Target, a Mop domain-containing protein from Oxalobacteraceae (possibly a single domain of it): MNRLPAMLTAIETEGSIALLQAAIGERRFTAMLVGVGDALQGWEAGQPVTLLFKETEVSLAKDLRGLISMRNRMPCRIVDIDKGRLLTRTVLDFDGRRIESIITTRAADALALAPGDAVEALVKANEMTVIRDAG

Starting binder, a 120-residue nanobody: EVQLVESGGRLVRTGGSLRLSCAASGLTFSKYLMSWFRQAPGKEREVVADIDLDLGLTWHADFVKGRFTISRDNAKNTVYLQMNSLKPEDTAVYYCARLSVTRAIAEYHWGQGTQVTVSS

A model of the two together, with the target as the first chain:
């Protein structure tokens, strides 16, 4: 599980859907939560939160041009690569923080991934979740 | 109701090894993240390792990488933390935790903790 400390900046709700905006420095993140009910009572902008997202939900792009709908984009450098037969784990440096991605080995080969490469880590808003910091 | 019961914490010497266990009741083993956290005196609780019970994929914090290994036994509904090359800095209460990883708000469910003490 990837964990990034962040600051909650906005909460928008409509029916059973909530969009949470968070910031890490100047970088903005969006989490789409479903079925929240009253679980967001007492949540306010300016509160510290932790962004949670699975390694398997981290897509990688190399020299991507054009537009993409993924809301969570993290410029990274590849620190290490562990290639298995079917799956490849990458260790990424995101602004001095470690995150990890797990993609198919075929995808890693198609991107010619190597340590030191500049890549963009991509996470859809619906694959990002939020927890208020454990004390 | 989920119950998490840690065991195996004790006094060990520097360089020693220890295996912690977390017995979990009421789990559907395929939809949760199980984690080990630790809390040293006067410090905040910090994550040590986790395992995705759906895929069996593991993650370890940098400060324990190569020394600690999280694993599971599905038949026993048990998660383990194998702790090798122990240092005095590893002295803490170790907690097992469960996280339901869904599109809803995530919340931890905590065990009682088990004390690990590493002597020089």
């Amino acid at each position: 599980m990837n964990r990034l400390p962040a600051m909650l900046t906005a909460i928008e709700t409509e029916g059973s859907i909530a969009l949470l905006q968070a910031a890490i420095g100047e970088r903005r993140f969006t989490a789409m939560l479903v079925g929240v009910g009253d679980a967001l009572q007492g949540w306010e902008a300016g509160q510290p939160v932790t962004l949670l997202f699975k390694e398997t939900e981290v897509s990688l792009a190399k020299d991507l041009r054009g537009l993409i709908s993924m809301r969570n984009r993290m410029p990274c450098r590849i620190v290490d690569i562990d290639k298995g037969r079917l799956l490849t784990r990458t260790v990424l440096d995101f602004d001095g923080r470690r995150i990890e991605s797990i993609i198919t080995t075929r995808a890693a080969d198609a991107l010619a991934l190597a340590p030191g490469d500049a890549v963009e880590a991509l996470v859809k808003a619906n694959e990002m979740t939020v927890i208020r910091d454990a004390g | 109701e989920v119950q998490l019961v840690e065991s195996g914490g004790r006094l060990v010497r520097t360089g020693g090894s220890l295996r912690l266990s977390c017995a979990a009741s009421g789990l559907t083993f395929s939809k949760y993240l199980m984690s080990w956290f630790r809390q040293a005196p006067g410090k905040e609780r910090e994550v040590v390792a986790d395992i995705d019970l759906d895929l069996g994929l593991t993650w370890h914090a940098d400060f324990v990488k190569g020394r600690f290994t999280i694993s599971r036994d599905n038949a026993k509904n048990t998660v383990y933390l194998q702790m090798n090359s122990l240092k005095p800095e590893d002295t803490a209460v170790y907690y097992c935790a469960r996280l339901s990883v869904t599109r809803a708000i995530a919340e931890y469910h905590w065990g009682q903790g088990t004390q690990v003490t590493v002597s020089s």

The site on the target includes a hydrophobic patch around Ala39, Leu40 and Trp43, strand segments at Met32 to Val34 and Thr129 to Ile131, and the charged residues Arg3, Lys54, Glu55, Arg89, Arg98 and Glu100. Numbering runs sequentially along each chain, with no antibody scheme.

All structures and outcomes here come from computational predictions assessed at the interface, not from measurements. Each round alters the parent sequence, meaning the best binder design so far, and is compared with it.

## Round 1: Ala104 and Ile105

What happens with glycine in place of Ala104 and leucine in place of Ile105? In CDR3, the Ala104 backbone hydrogen-bonds to target Thr129, while Ile105 rests on target Ala39, Leu40 and Trp43.

Predicted binding is stronger, and both substitutions carry forward. Those contacts persist, Leu105 also reaches target Leu33, and binder Arg103 now lies against target Gly35 and Val36. Leucine may fit the patch better, or glycine may relax the loop; their effects cannot be separated.

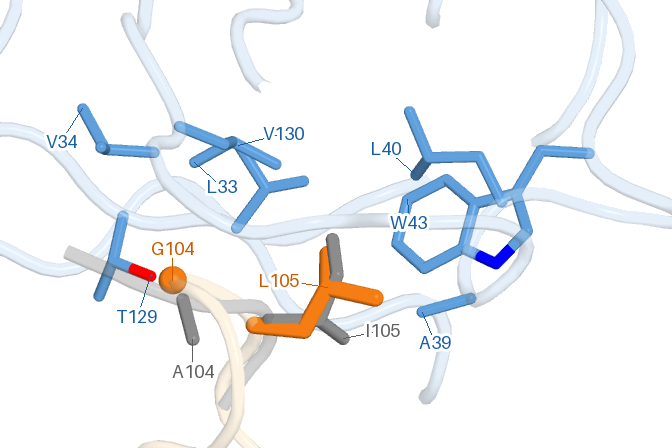
Glycine in place of Ala104 and leucine in place of Ile105, with old side chains gray, new ones orange, and target residues including Leu40, Trp43 and Thr129 blue. Only one of the repeated predictions is pictured each time, with dashes for its possible hydrogen bonds; the discussion ignores those that don't recur across predictions.

## Round 2: Asp50

How does phenylalanine fare in place of Asp50? This CDR2 aspartate forms a salt bridge with target Arg3 and a hydrogen bond to the target's Met1 backbone, but sits near the like-charged target Glu55.

The variant is far less likely to bind, by the model, which cannot place it reliably. A bulky, nonpolar ring can make neither polar bond, which probably outweighs any relief from repulsion.

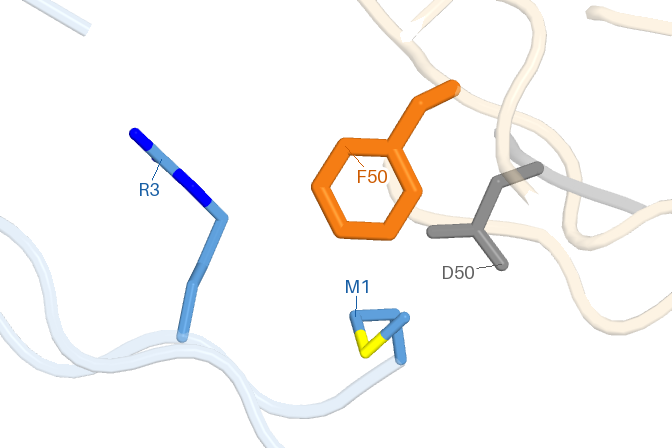
Phenylalanine in place of Asp50, beside target Met1 and Arg3.

## Round 3: Asp52

What does glutamate do in place of Asp52, the CDR2 residue that forms a salt bridge with target Lys54?

Predicted binding hardly changes, so the parent sequence stays. The longer side chain loses the bridge and lies near the negative target Glu55. These contacts look less favorable and do not explain the even result.

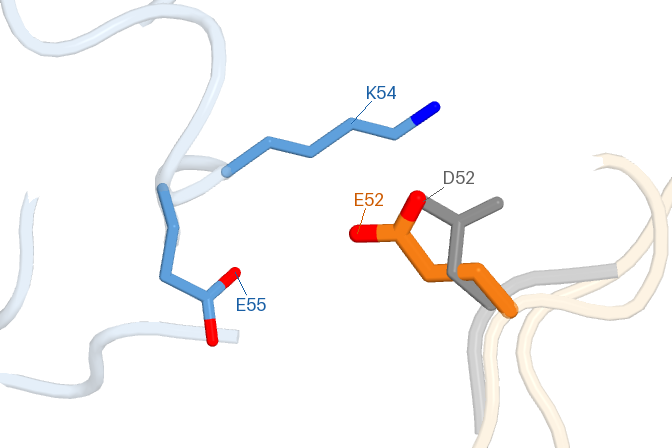
Glutamate in place of Asp52, with target Lys54 and Glu55.

## Round 4: Trp59

Binder Trp59, in CDR2, leans against target Arg98. What follows with valine in its place?

By the model, the variant is about as likely to bind, and it is not kept. Valine touches target Glu55 instead, and binder Ser35 gains a hydrogen bond to target Arg3. The large ring appears dispensable.

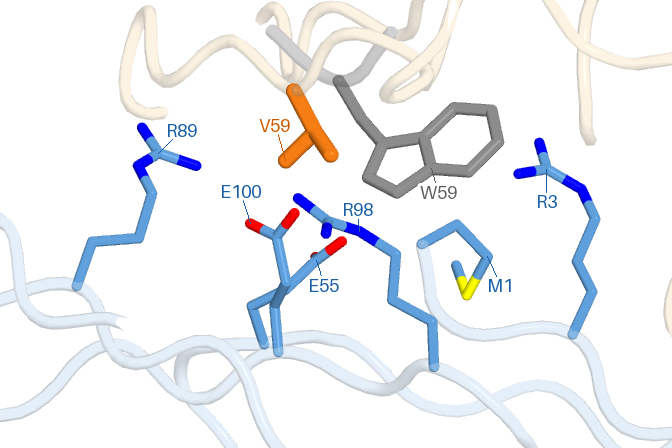
Valine in place of Trp59, near target Arg3, Glu55 and Arg98.

## Round 5: Ala106

What is the effect of isoleucine in place of Ala106, whose backbone in CDR3 hydrogen-bonds to that of target Val130?

Predicted binding is much weaker, and no dependable complex emerges. Backbone pairing brings chains close together, so there may be too little room for a bulky, branched side chain.

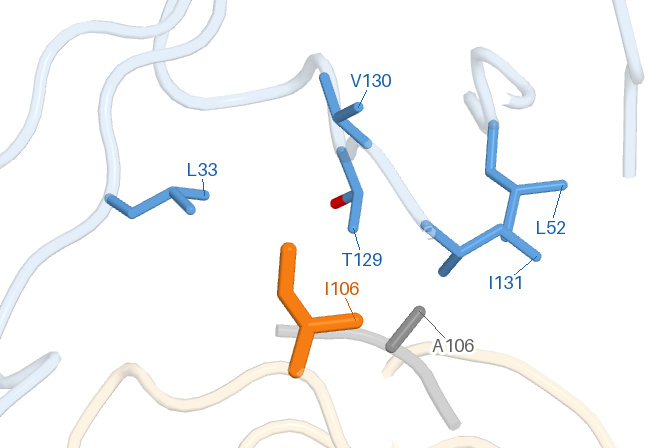
Isoleucine in place of Ala106, near target Leu52, Val130 and Ile131.

## Round 6: Leu57

How does the design respond to lysine in place of Leu57, a CDR2 residue in contact with target Ile102?

It becomes far less likely to bind, by the model, with no clear position on the target. The likely cause is a positive charge pushed into a hydrophobic contact, close to target Arg89.

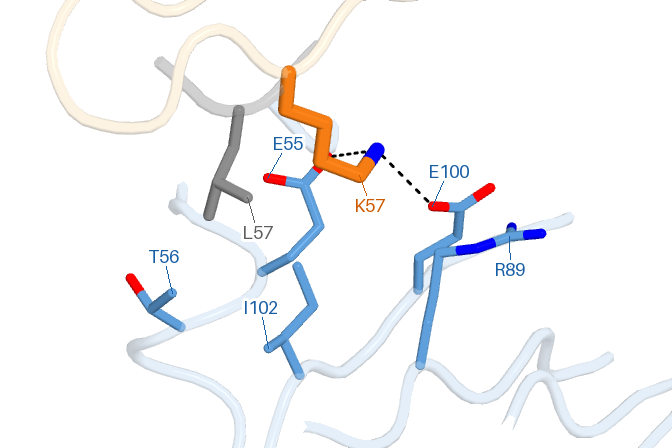
Lysine in place of Leu57, with target Arg89, Glu100 and Ile102.

## Round 7: Thr102

What comes of tyrosine in place of Thr102, a CDR3 residue with no lasting target contact?

Predicted binding is about level, and threonine stays. The ring only grazes target Gly35 and Val36. Nearby contacts shift, with binder Gly104 moving its hydrogen bond from target Thr129 to Val130, but the side chain at 102 seems to contribute little.

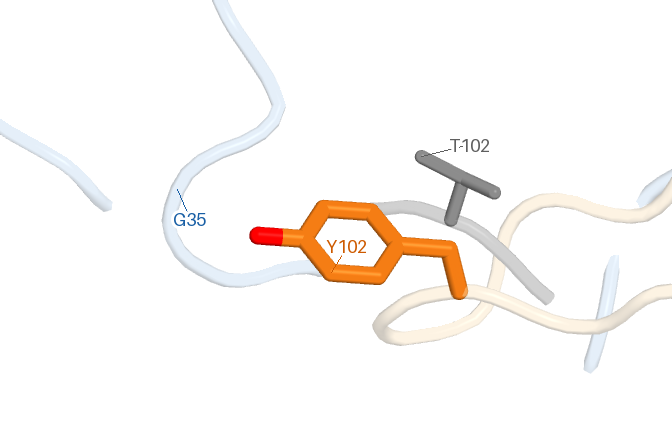
Tyrosine in place of Thr102, beside target Gly35.

## Round 8: Arg103

Binder Arg103 lies along target Gly35 and Val36. What happens with glycine in its place?

The design is more likely to bind, by the model, and becomes the parent sequence. Gly103 pairs backbone to backbone with target Val34, binder Gly104 trades its bond to target Thr129 for one to the Val130 backbone, and binder Val101 meets Thr129. Removing the long side chain plausibly lets CDR3 settle against both strands.

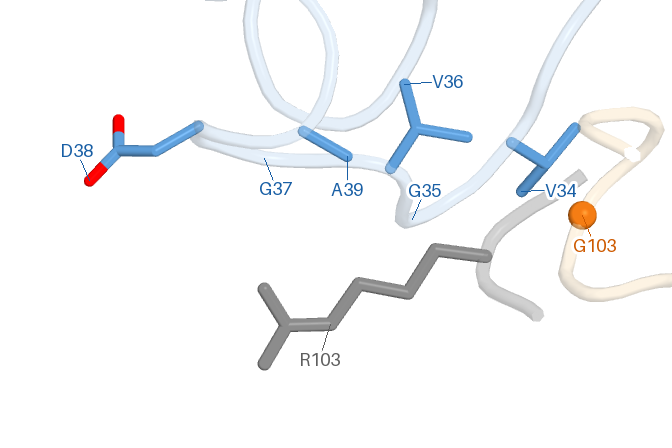
Glycine in place of Arg103, along target Val34, Gly35 and Val36.

## Round 9: Leu33

What does phenylalanine bring in place of the binder's Leu33, which touches target Met1 from CDR1?

There is little change in predicted binding, and the substitution is set aside. The ring contacts target Lys54 as well as Met1, while binder His60 loses a backbone hydrogen bond to target Arg98. Gain and loss may cancel.

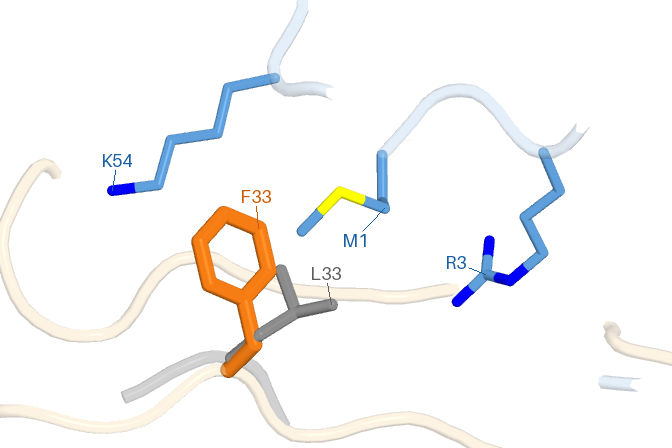
Phenylalanine in place of binder Leu33, with target Met1, Arg3 and Lys54.

## Round 10: Gly104 and Ala106

How do tyrosine in place of Gly104 and methionine in place of Ala106 fare together? Both original residues hydrogen-bond to the backbone of target Val130, and Ala106 also touches target Ile131.

Binding is far less likely, by the model, which finds no convincing arrangement for the complex. Either larger side chain could crowd the backbone pairing, so neither can be singled out.

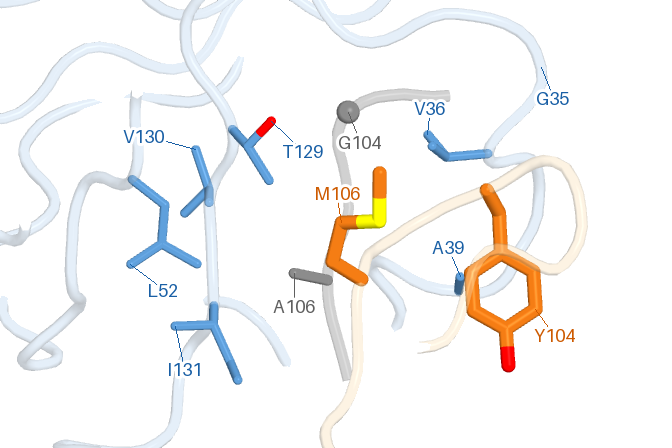
Tyrosine in place of Gly104 and methionine in place of Ala106, laid onto the parent sequence's pose near target Val36, Val130 and Ile131.

## Round 11: Leu33 and Leu57

What results from aspartate in place of binder Leu33 and isoleucine in place of Leu57? These leucines contact target Met1 and Ile102, respectively.

The pair gives stronger predicted binding and joins the parent sequence. Asp33 still touches Met1 and adds a salt bridge with target Lys54, while Ile57 stays on Ile102. Binder Lys65 also comes near the like-charged target Arg98. The new bridge is a plausible source of the gain, though isoleucine may contribute too.

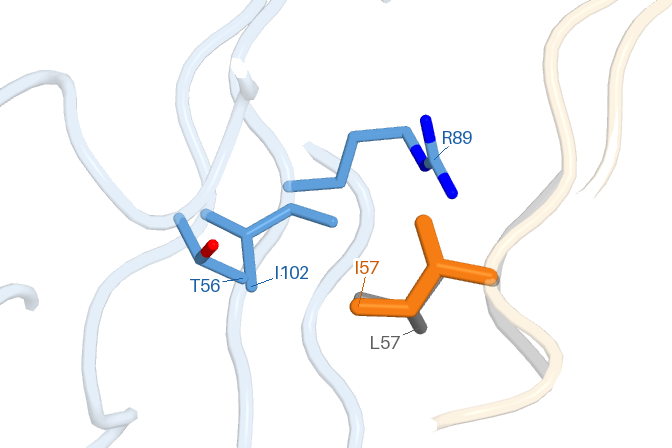
Isoleucine in place of Leu57, with target Thr56, Arg89 and Ile102.

## Round 12: Gly103 and Leu105

What about asparagine in place of Gly103 and isoleucine in place of Leu105? Gly103 bonds to the backbone of target Val34, and Leu105 sits on the hydrophobic patch.

Predicted binding is weaker, so the parent sequence stands. Isoleucine still covers the patch, but Asn103 lacks the backbone bond and merely brushes target Val34 to Val36 and Ala39. That loss may explain the decline, although the return to isoleucine could also matter.

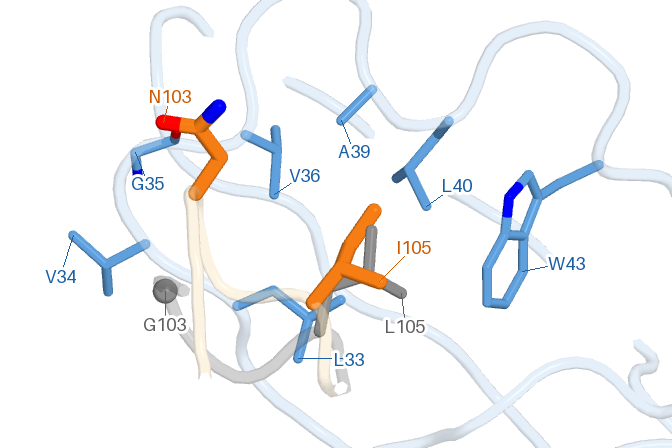
Asparagine in place of Gly103 and isoleucine in place of Leu105, near target Val34, Leu40 and Trp43.

## Round 13: Val101

What changes with isoleucine in place of Val101, which rests against target Thr129?

The model finds binding about equally likely, and valine is retained. Isoleucine holds the same contact, while packing is lost between binder Asp33 and target Met1, and between binder Trp59 and Asp62 and target Arg98. The extra carbon apparently offers no net benefit.

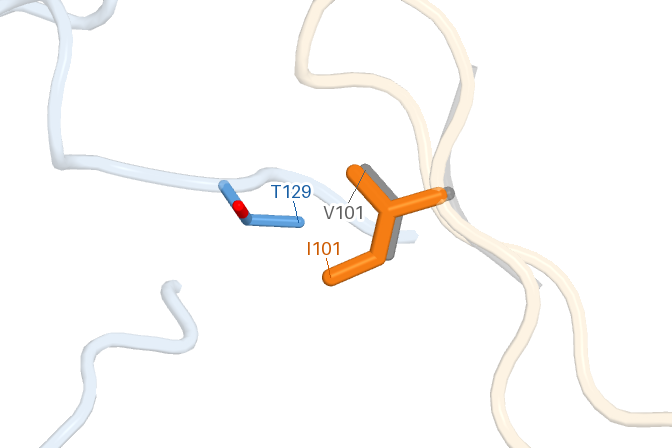
Isoleucine in place of Val101, beside target Thr129.

## Round 14: Ile57 and Leu105

Binder Ile57 contacts target Ile102, and Leu105 covers the hydrophobic patch. What happens with tyrosine in place of Ile57 and glutamine in place of Leu105?

Much weaker predicted binding results. Tyr57 touches target Glu55, Arg89 and Ile102 and hydrogen-bonds to Glu100, but Gln105 only skims the patch, and binder Asp50, Asp62 and Val101 lose packing contacts. A polar amide probably suits this greasy surface poorly, though the bulky tyrosine may share the blame.

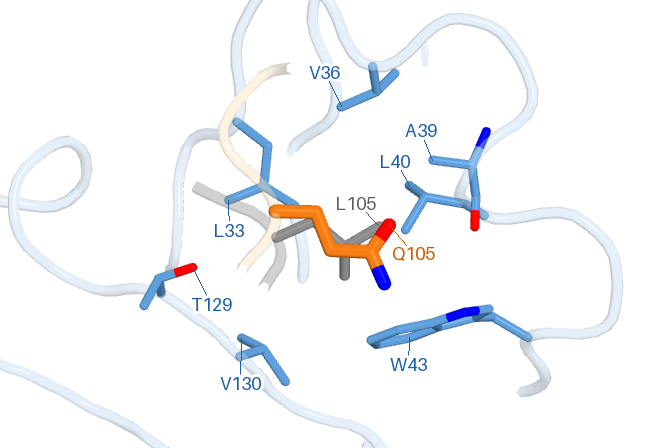
Glutamine in place of Leu105, with target Ala39, Leu40 and Trp43.

## Round 15: Leu105 and Tyr108

What do threonine in place of Leu105 and tryptophan in place of Tyr108 do? Leu105 occupies the patch, while Tyr108 hydrogen-bonds to target Arg3 and lies against target Ile131.

By the model, this variant is much less likely to bind. Both new residues keep the packing partners, but the bond to Arg3 disappears, along with the backbone bonds of binder Gly103 and Gly104 and the contact of Val101. Either substitution might unseat the loop.

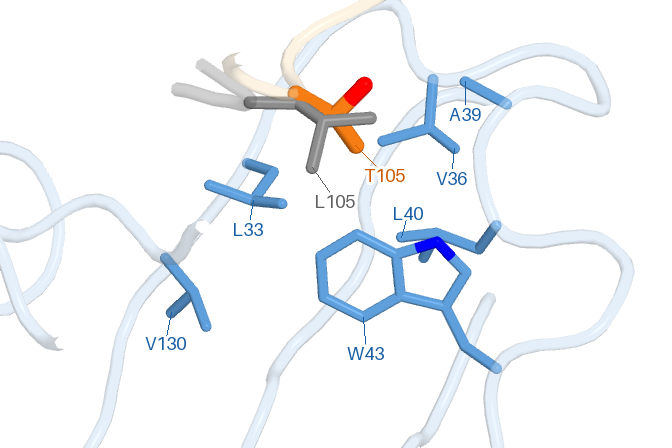
Threonine in place of Leu105, near target Ala39, Leu40 and Trp43.

## Round 16: Tyr32 and Gly104

How does the design fare with glutamate in place of Tyr32 and phenylalanine in place of Gly104? Tyr32, in CDR1, has no consistent target contact, whereas Gly104 pairs with the backbone of target Val130.

Predicted binding is far weaker, and neither substitution is kept. Glu32 likewise finds no regular partner. Phe104 presses on target Leu33 and Val34, its backbone bond shifts to target Thr129, and packing is lost at target Met1 and Arg98. The ring probably displaces the binder, though an effect of glutamate cannot be excluded.

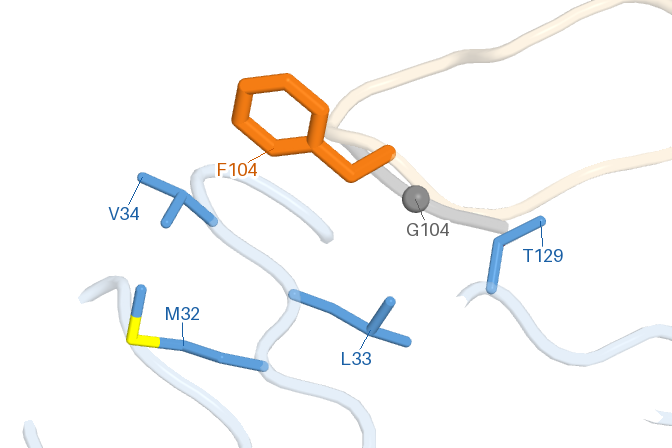
Phenylalanine in place of Gly104, with target Leu33, Val34 and Thr129.

## The resulting design and its interface

The best design comes from round 11: EVQLVESGGRLVRTGGSLRLSCAASGLTFSKYDMSWFRQAPGKEREVVADIDLDLGITWHADFVKGRFTISRDNAKNTVYLQMNSLKPEDTAVYYCARLSVTGGLAEYHWGQGTQVTVSS

It carries Asp33, Ile57, Gly103, Gly104 and Leu105, and its predicted binding is far stronger than the starting design's, with a confidently modelled interface.

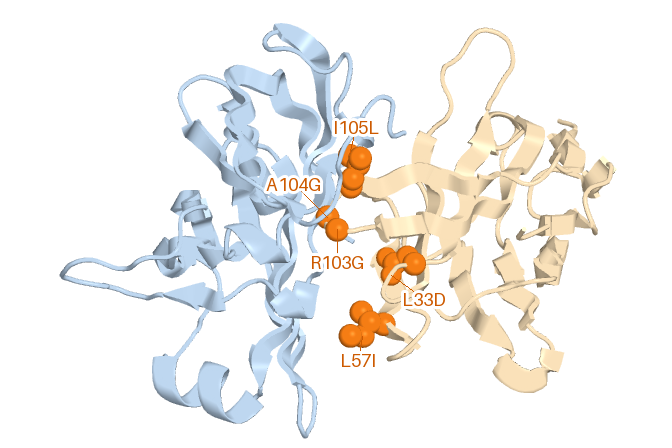
The whole final complex, with the target pale blue, the binder pale orange, and side chains that differ from the start as orange spheres.

The predictions favor a CDR3 that binds through its backbone: glycine at 103 and 104 and alanine at 106, paired with target Val34 and Val130. Among these small residues, they favor leucine at 105 on target Ala39, Leu40 and Trp43. Binder Tyr108 adds a hydrogen bond to target Arg3 and packing against Ile131. The preferences at 104, 105 and 108 rest on combined substitutions.

Outside CDR3, the favored design has aspartate at 50 for target Arg3, aspartate at 33 for target Lys54, and leucine or isoleucine at 57 for target Ile102. Binder positions 52, 59, 101 and 102 each tolerate the alternative tried, without gain. The predictions advise against phenylalanine at 50, lysine at 57 and bulk at 106 and, less certainly, against aromatic rings at 104 and polar side chains at 105.